An antibody against a FIMAH domain, one mutant at a time

The target is a FIMAH domain-containing protein from the Bacillaceae, and the sequence used here may be just one domain of it.

Target sequence: MQSLVDKFYDKGAIENEEAFNALTIHLTSISHFEDEAARDKVVKHANGFKNLLNHYQSEEWITEEAYDSLMLQANLLIEKWQS

The binder is an antibody Fv, starting from these heavy and light chains: VH: QVQLVQSGAEVKKPGASVKVSCKASGYTFTKHDISWVRQAPGQGLEWMGVINPRDDTDYAQKLQGRVTMTTDTSTSTAYMELRSLRSDDTAVYYCARVKLSDGGVWGQGTTVTVSS VL: DIQMTQSPSSLSASVGDRVTITCRASEDVLSDLSWYQQKPGKAPKLLIYAASNLATGVPSRFSGSGSGTDFTLTISSLQPEDFATYYCQQMFAGETFGQGTKLEIK

In silico complex, binder last:
């Protein structure tokens, strides 16, 4: 997921550095809890990432393509860890 | 231009249910989350839950099992139902469209009074 | 749910004073923290989003700082119109509010 965020920022699909940094911080947090196999924390932080994507779409700080792609990956991550 | 209009005041007895509506206009309803917040008389703001455009919900732990949030996209309307009412559920209930840079848009509030 | 604890619960200050209100989260909320101002009978008004970003139309005397679990709202020179109740809200997991800080101008 971090490589997608990097790619979209480089293309300008994530409009500003604030949005890029915030998304990166969330993904770093998710990765930390994945390494610990902390299921509840992974799901909680992935939902936090989705909340952030919704806000950035509202602000038009990310493109619809970036929103759709990252939202799909976040939902797949949640599905992976919820059982 | 962006507007959230809530249903009118309600008076209920303990044990009843209430369903508050929140009709949106002036924006693309399916692009934004709707948050529900209540405020008891003289008290602070209490987050109740949020429903996203795909009808995924996240409820406050205190209300889990008593609250249901839904939407009807054909009428651009969000609903919040609170069951098994108690006197401490007396509050003003707000819907809000969440948006970072301007604080979003808040409904006018719906007063729910629970008394015997 | 993430608990948000504000300090102080109320305070009195004079016009021109520097006022500091703090907010502590029960767990790490990264920088996903907003500050609101509410006057009696009105819906809350956003002041700060993402811990430190000033919302549109908010005077520059308001500022926010912090990350993780500890956050601060500062009013650098208190004005008469700043008499209100202030709330923090985490936006990380759920959207829970602090209990509020009532600011009275003396």
């Amino acid at each position: 997921m971090q490589s997608l965020v990097d790619k979209f920022y480089d293309k300008g699909a994530i409009e500003n550095e604030e949005a890029f940094n915030a998304l990166t911080i969330h993904l770093t947090s998710i990765s930390h809890f994945e390494d610990e196999a902390a299921r509840d924390k992974v799901v909680k932080h992935a939902n936090g990432f989705k909340n952030l994507l919704n806000h950035y779409q509202s602000e038009e700080w990310i493109t619809e393509e970036a929103y759709d792609s990252l939202m799909l990956q976040a939902n797949l991550l949640i599905e992976k860890w919820q059982s | 231009q962006v507007q959230l209009v809530q249903s009118g005041a309600e008076v209920k007895k303990p044990g009843a249910s209430v369903k508050v509506s929140c009709k949106a206009s002036g924006y693309t309803f399916t692009k934004h989350d709707i948050s529900w917040v209540r405020q008891a008389p003289g008290q602070g703001l209490e987050w109740m839950g949020v429903i996203n455009p795909r009808d995924d919900t996240d409820y406050a732990q205190k209300l889990q099992g008593r609250v249901t949030m839904t939407t009807d996209t054909s009428t651009s309307t969000a609903y919040m139902e609170l069951r098994s009412l108690r006197s401490d559920d007396t509050a003003v209930y707000y819907c809000a469209r969440v948006k970072l840079s301007d604080g979003g848009v808040w409904g006018q509030g719906t007063t729910v009074t629970v008394s015997s | 749910d993430i608990q948000m604890t504000q300090s102080p619960s109320s305070l009195s200050a004079s016009v021109g004073d520097r006022v500091t209100i703090t907010c502590r989260a029960s767990e790490d909320v990264l920088s996903d923290l907003s500050w609101y101002q509410q006057k009696p009978g009105k819906a809350p008004k956003l002041l700060i989003y993402a811990a430190s970003n000033l919302a549109t139309g908010v005077p520059s005397r308001f500022s926010g700082s912090g990350s993780g679990t500890d956050f601060t709202l500062t009013i650098s020179s208190l004005q008469p119109e700043d008499f209100a109740t202030y709330y923090c809200q985490q936006m990380f997991a759920g959207e829970t509010f602090g209990q509020g800080t009532k600011l009275e101008i003396k």

The site is largely helical and spans stretches from Glu18 to Ser29 and from Asp40 to Asp68, including a loop at Glu60 and Trp61. Numbering runs sequentially along each chain, without an antibody numbering scheme. Binder residues are marked heavy or light; all others belong to the target.

Every structure and binding effect here is computed, and none is measured. Each mutant is made from the baseline, the best design so far, and compared with it.

Q: What does heavy Ser101Tyr do in CDR-H3?

A: It is predicted to bind more weakly and is dropped. The serine hydrogen-bonds to target Glu59 through both backbone and side chain. The tyrosine mutant cannot be placed reliably, so its contacts are unknown, though a large ring may fit poorly here.

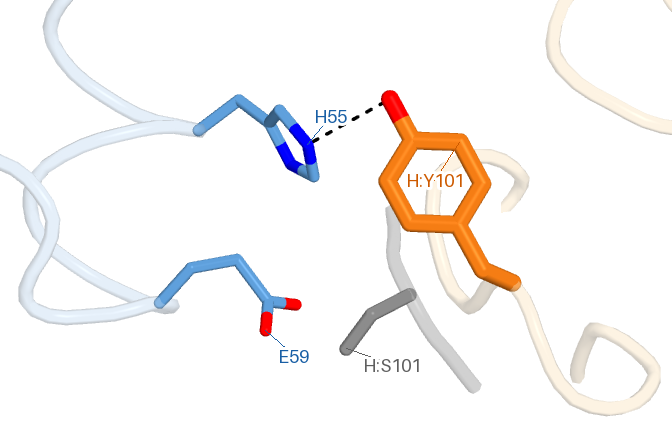
Heavy Ser101Tyr near His55 and Glu59, with the old side chain gray, the new one orange and target residues blue. In every panel, a dashed line is a polar contact in that particular model; the description keeps to bonds found in a majority of the models.

Q: How about heavy Pro53Lys in CDR-H2?

A: Predicted binding is improved, making this the new baseline. The proline has no consistent contact, whereas lysine's long side chain lies against target Gln57. Heavy His32 also gains a hydrogen bond to the Ser58 backbone, and light Leu30 reaches His45, so part of the benefit may come from a shift in pose.

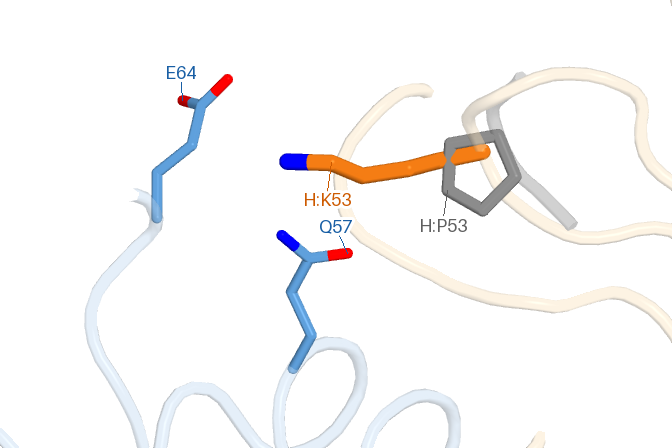
Heavy Pro53Lys near target Gln57 and Glu64, with the old binder laid onto the new pose.

Q: What happens with heavy Leu100Phe plus light Leu30Phe?

A: The pair is predicted to bind more tightly, and both are kept. Heavy Phe100, in CDR-H3, retains the leucine's packing and backbone hydrogen bond with target Glu59 and adds His55, a plausible partner for an aromatic ring. Light Phe30, in CDR-L1, covers the same Ile25, His26, Ser29 and His45 as before. Neither replacement can be credited separately.

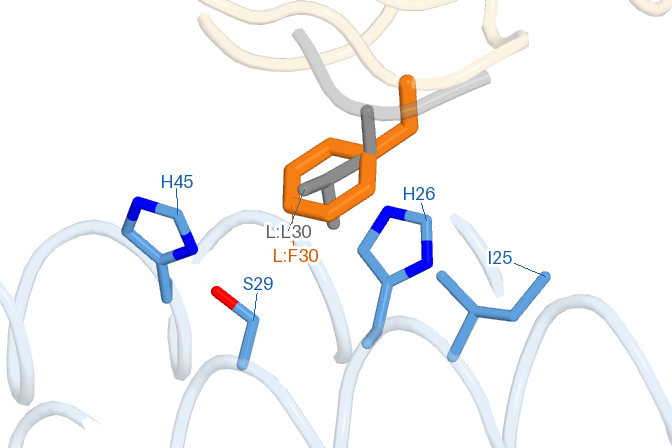
Light Leu30Phe beside target Ile25, His26, Ser29 and His45.

Q: And heavy Val98Tyr together with light Ala50Arg?

A: Predicted binding is essentially unchanged, so the baseline stays. In CDR-H3, tyrosine rests on target His55 just as valine does. In CDR-L2, the alanine only grazes Glu18, while arginine forms a salt bridge with it and hydrogen-bonds to Tyr56. The contacts do not explain why these additions bring no gain.

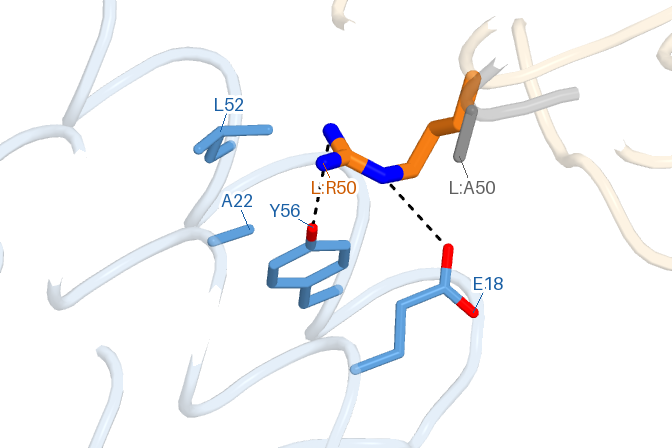
Light Ala50Arg among target Glu18, Ala22, Leu52 and Tyr56.

Q: What comes of heavy His32Ser with light Phe30Leu?

A: The mutant is predicted to bind about as well and is set aside. In CDR-H1, serine gives up the histidine's hydrogen bond and most of its contact with target Ser58. Light Leu30 holds His26 and Ser29 but lets go of Ile25 and His45, and heavy Lys99 trades its Glu59 salt bridge for packing. These lost contacts appear dispensable.

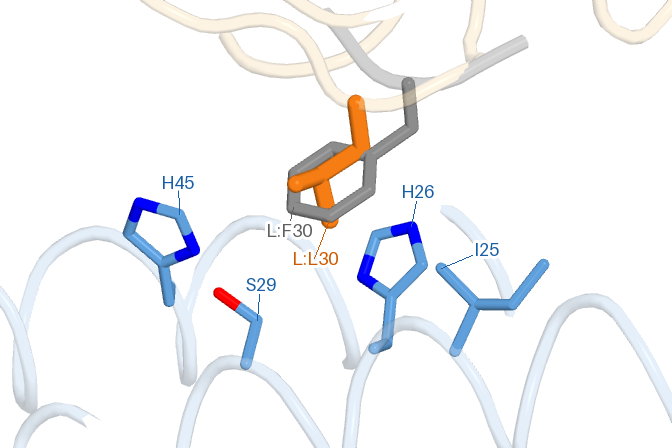
Light Phe30Leu next to target Ile25, His26, Ser29 and His45.

Q: How does heavy Asp33Leu fare in CDR-H1?

A: Tighter binding is predicted, and the leucine joins the baseline. Aspartate hardly reaches target Asn54, while leucine packs against Asn54 and His55, probably helped by having no charge to bury. Nearby, heavy Asn52 gains a hydrogen bond to Asn54 and heavy Lys53 a salt bridge to Glu64, although hydrogen bonds to Gln57 and Ser58 are lost.

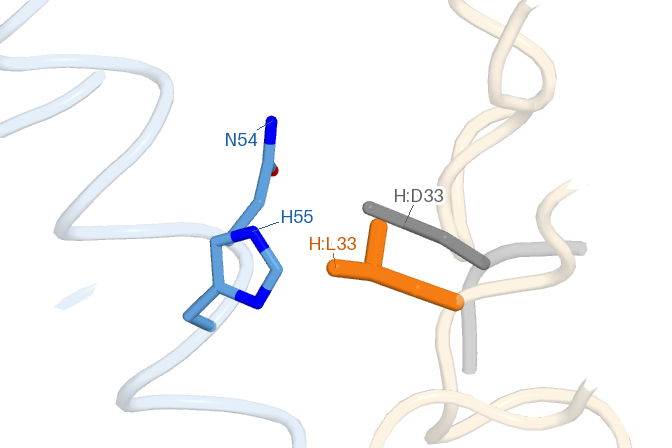
Heavy Asp33Leu with target Asn54 and His55.

Q: What about heavy Lys53Met/Phe100Lys combined with light Gly94Leu?

A: Predicted binding is sharply reduced, and none is kept. Heavy Met53 still lies against target Gln57 and Tyr67 and adds Asn54, but cannot form the Glu64 salt bridge, which heavy Arg54 picks up. Heavy Lys100 retains the backbone hydrogen bond to Glu59 but loses the ring's packing there and on His55. Light position 94, in CDR-L3, only brushes Asn51 either way. The heavy-chain losses are likely causes, though neither is isolated.

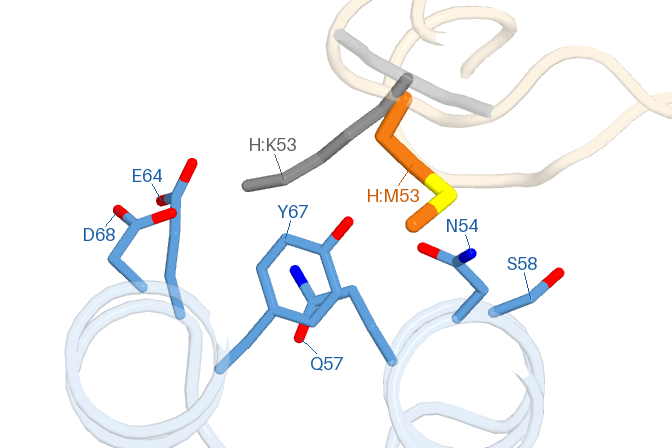
Heavy Lys53Met near target Asn54, Gln57, Glu64 and Tyr67.

Q: What is the effect of heavy Lys31Asn with light Ala93Asp?

A: This mutant is predicted to bind more tightly and becomes the baseline. In CDR-H1, the lysine has no lasting contact, and asparagine just reaches target Gln57, Ser58 and Glu60. In CDR-L3, aspartate turns alanine's faint contact with Lys44 into a salt bridge. Heavy Arg54 also pairs with Glu64, while some packing on Glu59 and Trp61 goes. Better charge matching may explain the joint gain.

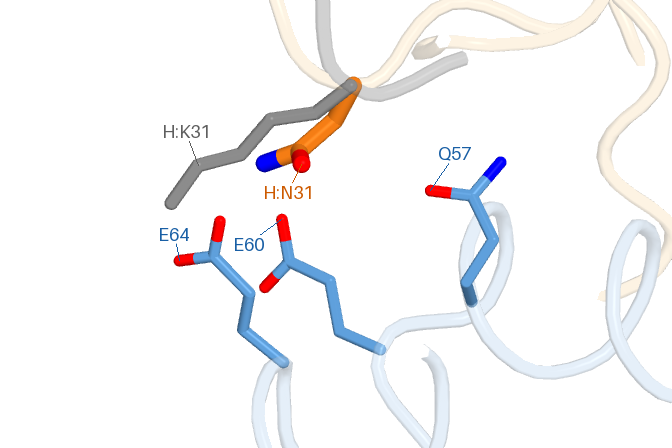
Heavy Lys31Asn near target Gln57, Glu60 and Glu64.

Q: Where does heavy Asn52Phe with light Phe30Ser/Asp32His lead?

A: Much weaker binding is predicted, so the baseline stands. In CDR-H2, phenylalanine packs against target Asn51, Asn54 and His55 but cannot make asparagine's hydrogen bonds to Asn54 and Tyr67. In CDR-L1, Ser30 leaves the patch around His26 for Ala22, and His32 bonds to Tyr56 instead of His26. Heavy Phe100 also loses His55. The binder seems to shift across the site, and no single replacement can be blamed.

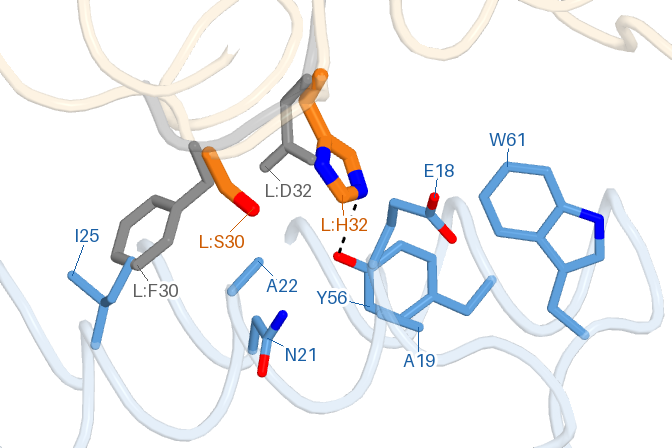
Light Phe30Ser/Asp32His near target Ala22, Ile25 and Tyr56, with the old binder laid onto the new pose.

Q: What does light Phe30Leu/Phe92Leu/Glu95Tyr do?

A: It improves predicted binding, and all three are carried forward. Light Leu30 keeps the ring's contacts except target Ile25. In CDR-L3, Leu92 stays on Lys44, His45 and Gly48, releases His26, and moves its backbone hydrogen bond from Asn51 to the Gly48 backbone. Light Tyr95 preserves glutamate's hydrogen bond to His55 and adds packing on Asn51. Light Glu27 gains a salt bridge with Lys41, while light Asp93 exchanges its Lys44 bridge for a hydrogen bond to Asn47. Together, these side chains may let the loops sit closer.

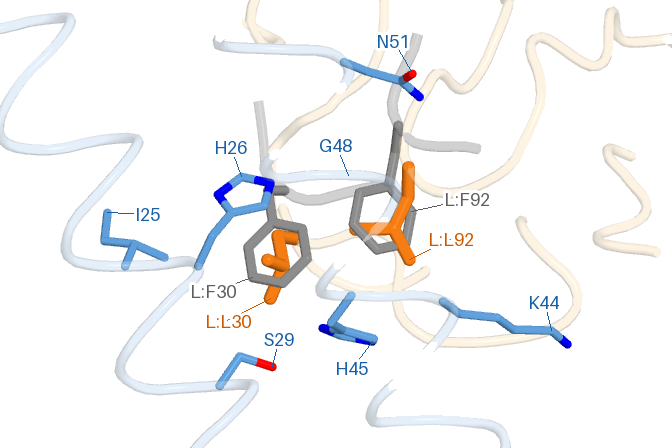
Light Phe30Leu/Phe92Leu beside target His26, Ser29, Lys44, His45 and Gly48.

Q: How does heavy Ser101Pro compare?

A: Predicted binding is reduced, and serine stays. Proline has neither a hydroxyl nor a backbone NH, so the hydrogen bonds to target Glu59 vanish, leaving only glancing contact with Glu59 and Trp61. Alongside the tyrosine result, this suggests a need for a small hydrogen-bond donor.

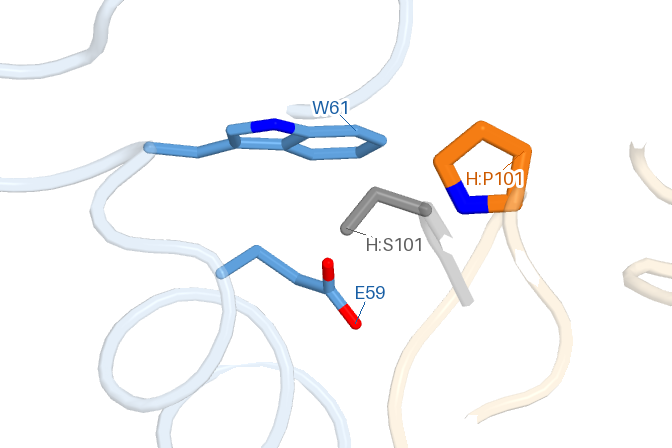
Heavy Ser101Pro near target Glu59 and Trp61.

Q: What follows from light Asn53Lys/Met91Ile?

A: There is little change in predicted binding, and neither is adopted. In CDR-L2, lysine replaces asparagine's hydrogen bond to target Glu18 with packing, while light framework residue Tyr49 takes up a hydrogen bond there, perhaps compensating. In CDR-L3, isoleucine keeps methionine's His55 contact and backbone hydrogen bond to Asn51, but no longer packs on Asn51.

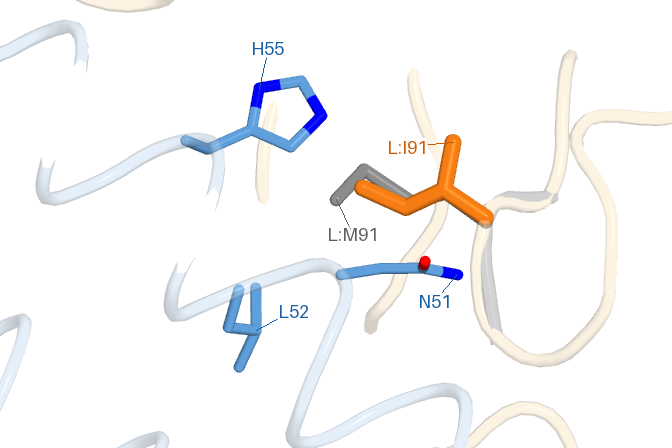
Light Met91Ile near target Asn51, Leu52 and His55.

Q: And light Asp32Tyr on its own?

A: The mutant is predicted to bind far more weakly and is discarded. Aspartate hydrogen-bonds to target His26, whereas tyrosine loses that bond and lies against Leu52. Light Asp93 also loses its bond to Asn47, though light Leu92 gains a backbone bond to Asn51. The short carboxylate seems to matter more than extra hydrophobic contact.

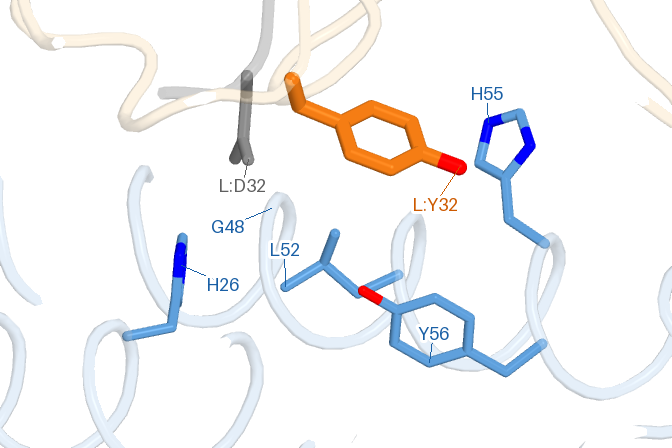
Light Asp32Tyr among target His26, Gly48, Leu52, His55 and Tyr56.

Q: What about light Leu30Thr/Asp32Gln?

A: Predicted binding falls, leaving the baseline in place. The shorter threonine keeps target His26 but loses Ser29 and His45. Glutamine touches His26 and Leu52 without reproducing aspartate's hydrogen bond. Either could contribute, but every replacement tried at light position 32 loses that bond and belongs to a mutant with weaker predicted binding.

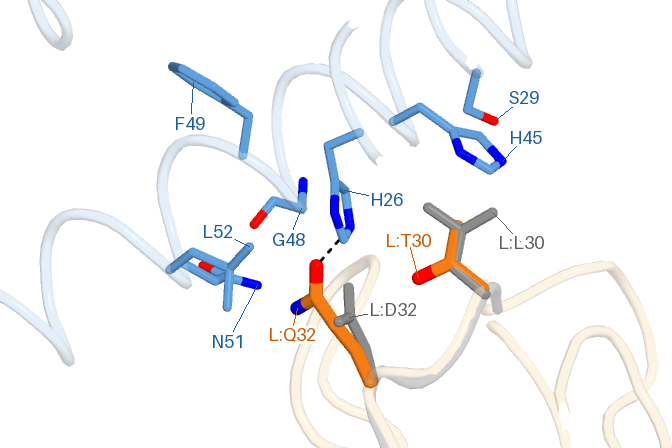
Light Leu30Thr/Asp32Gln near target His26, Ser29, His45 and Leu52.

Q: What happens with heavy Val98Ile plus light Asn53Lys?

A: Predicted binding stays about level, and neither is retained. Isoleucine packs on target His55 like valine, but without the backbone hydrogen bond to Ser58. Light Lys53 again rests against Glu18 while light Tyr49 supplies the hydrogen bond. Both positions appear fairly tolerant.

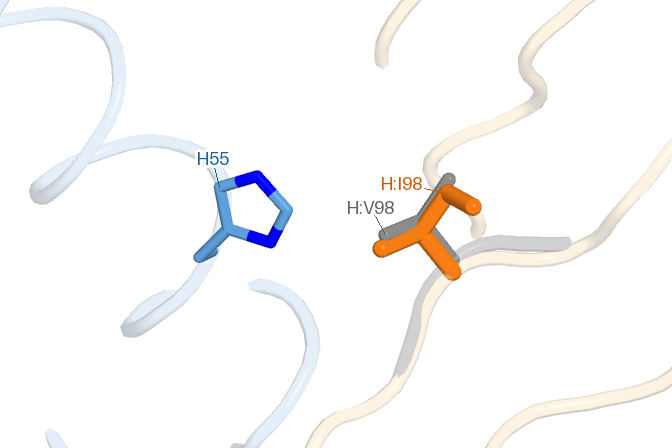
Heavy Val98Ile beside target His55.

The best design carries heavy Lys31Asn/Asp33Leu/Pro53Lys/Leu100Phe and light Phe92Leu/Ala93Asp/Glu95Tyr, with light position 30 back at leucine. It is predicted to bind far more tightly than the starting antibody, and its interface is modelled with confidence.

Final sequences: VH: QVQLVQSGAEVKKPGASVKVSCKASGYTFTNHLISWVRQAPGQGLEWMGVINKRDDTDYAQKLQGRVTMTTDTSTSTAYMELRSLRSDDTAVYYCARVKFSDGGVWGQGTTVTVSS VL: DIQMTQSPSSLSASVGDRVTITCRASEDVLSDLSWYQQKPGKAPKLLIYAASNLATGVPSRFSGSGSGTDFTLTISSLQPEDFATYYCQQMLDGYTFGQGTKLEIK

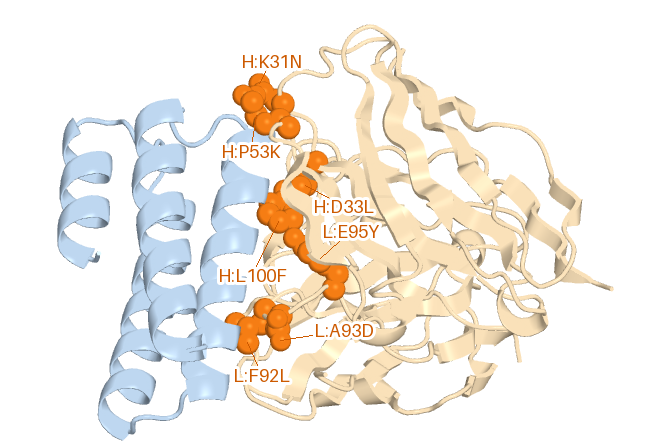
The whole final complex, with the target pale blue, the binder pale orange and side chains that differ from the start as orange spheres.

So what does this target want? The predictions favor hydrophobic side chains around target His55, supplied by heavy Leu33, Val98 and Phe100 and light Met91, with light Tyr95 adding a hydrogen bond. Leucines at light positions 30 and 92 suit the surface running from target His26 and Ser29 to His45 and Gly48.

Around that packing, they favor complementary charges: heavy Lys53 and Arg54 facing target Glu64 and Asp68, and light Glu27 and Asp93 near target Lys41 and Lys44. They also favor short polar side chains, with light Asp32 bonding to His26, heavy Ser101 to Glu59, and heavy Asn52 to Asn54 and Tyr67.

The clearest things to avoid, on these predictions, are tyrosine at light position 32 and tyrosine or proline at heavy position 101. Mutants that shrink light position 30 to a polar residue, or give up heavy Asn52, Lys53 or Phe100, also do worse, though only combinations support that. Extra contact with target Glu18 brings no evident predicted gain.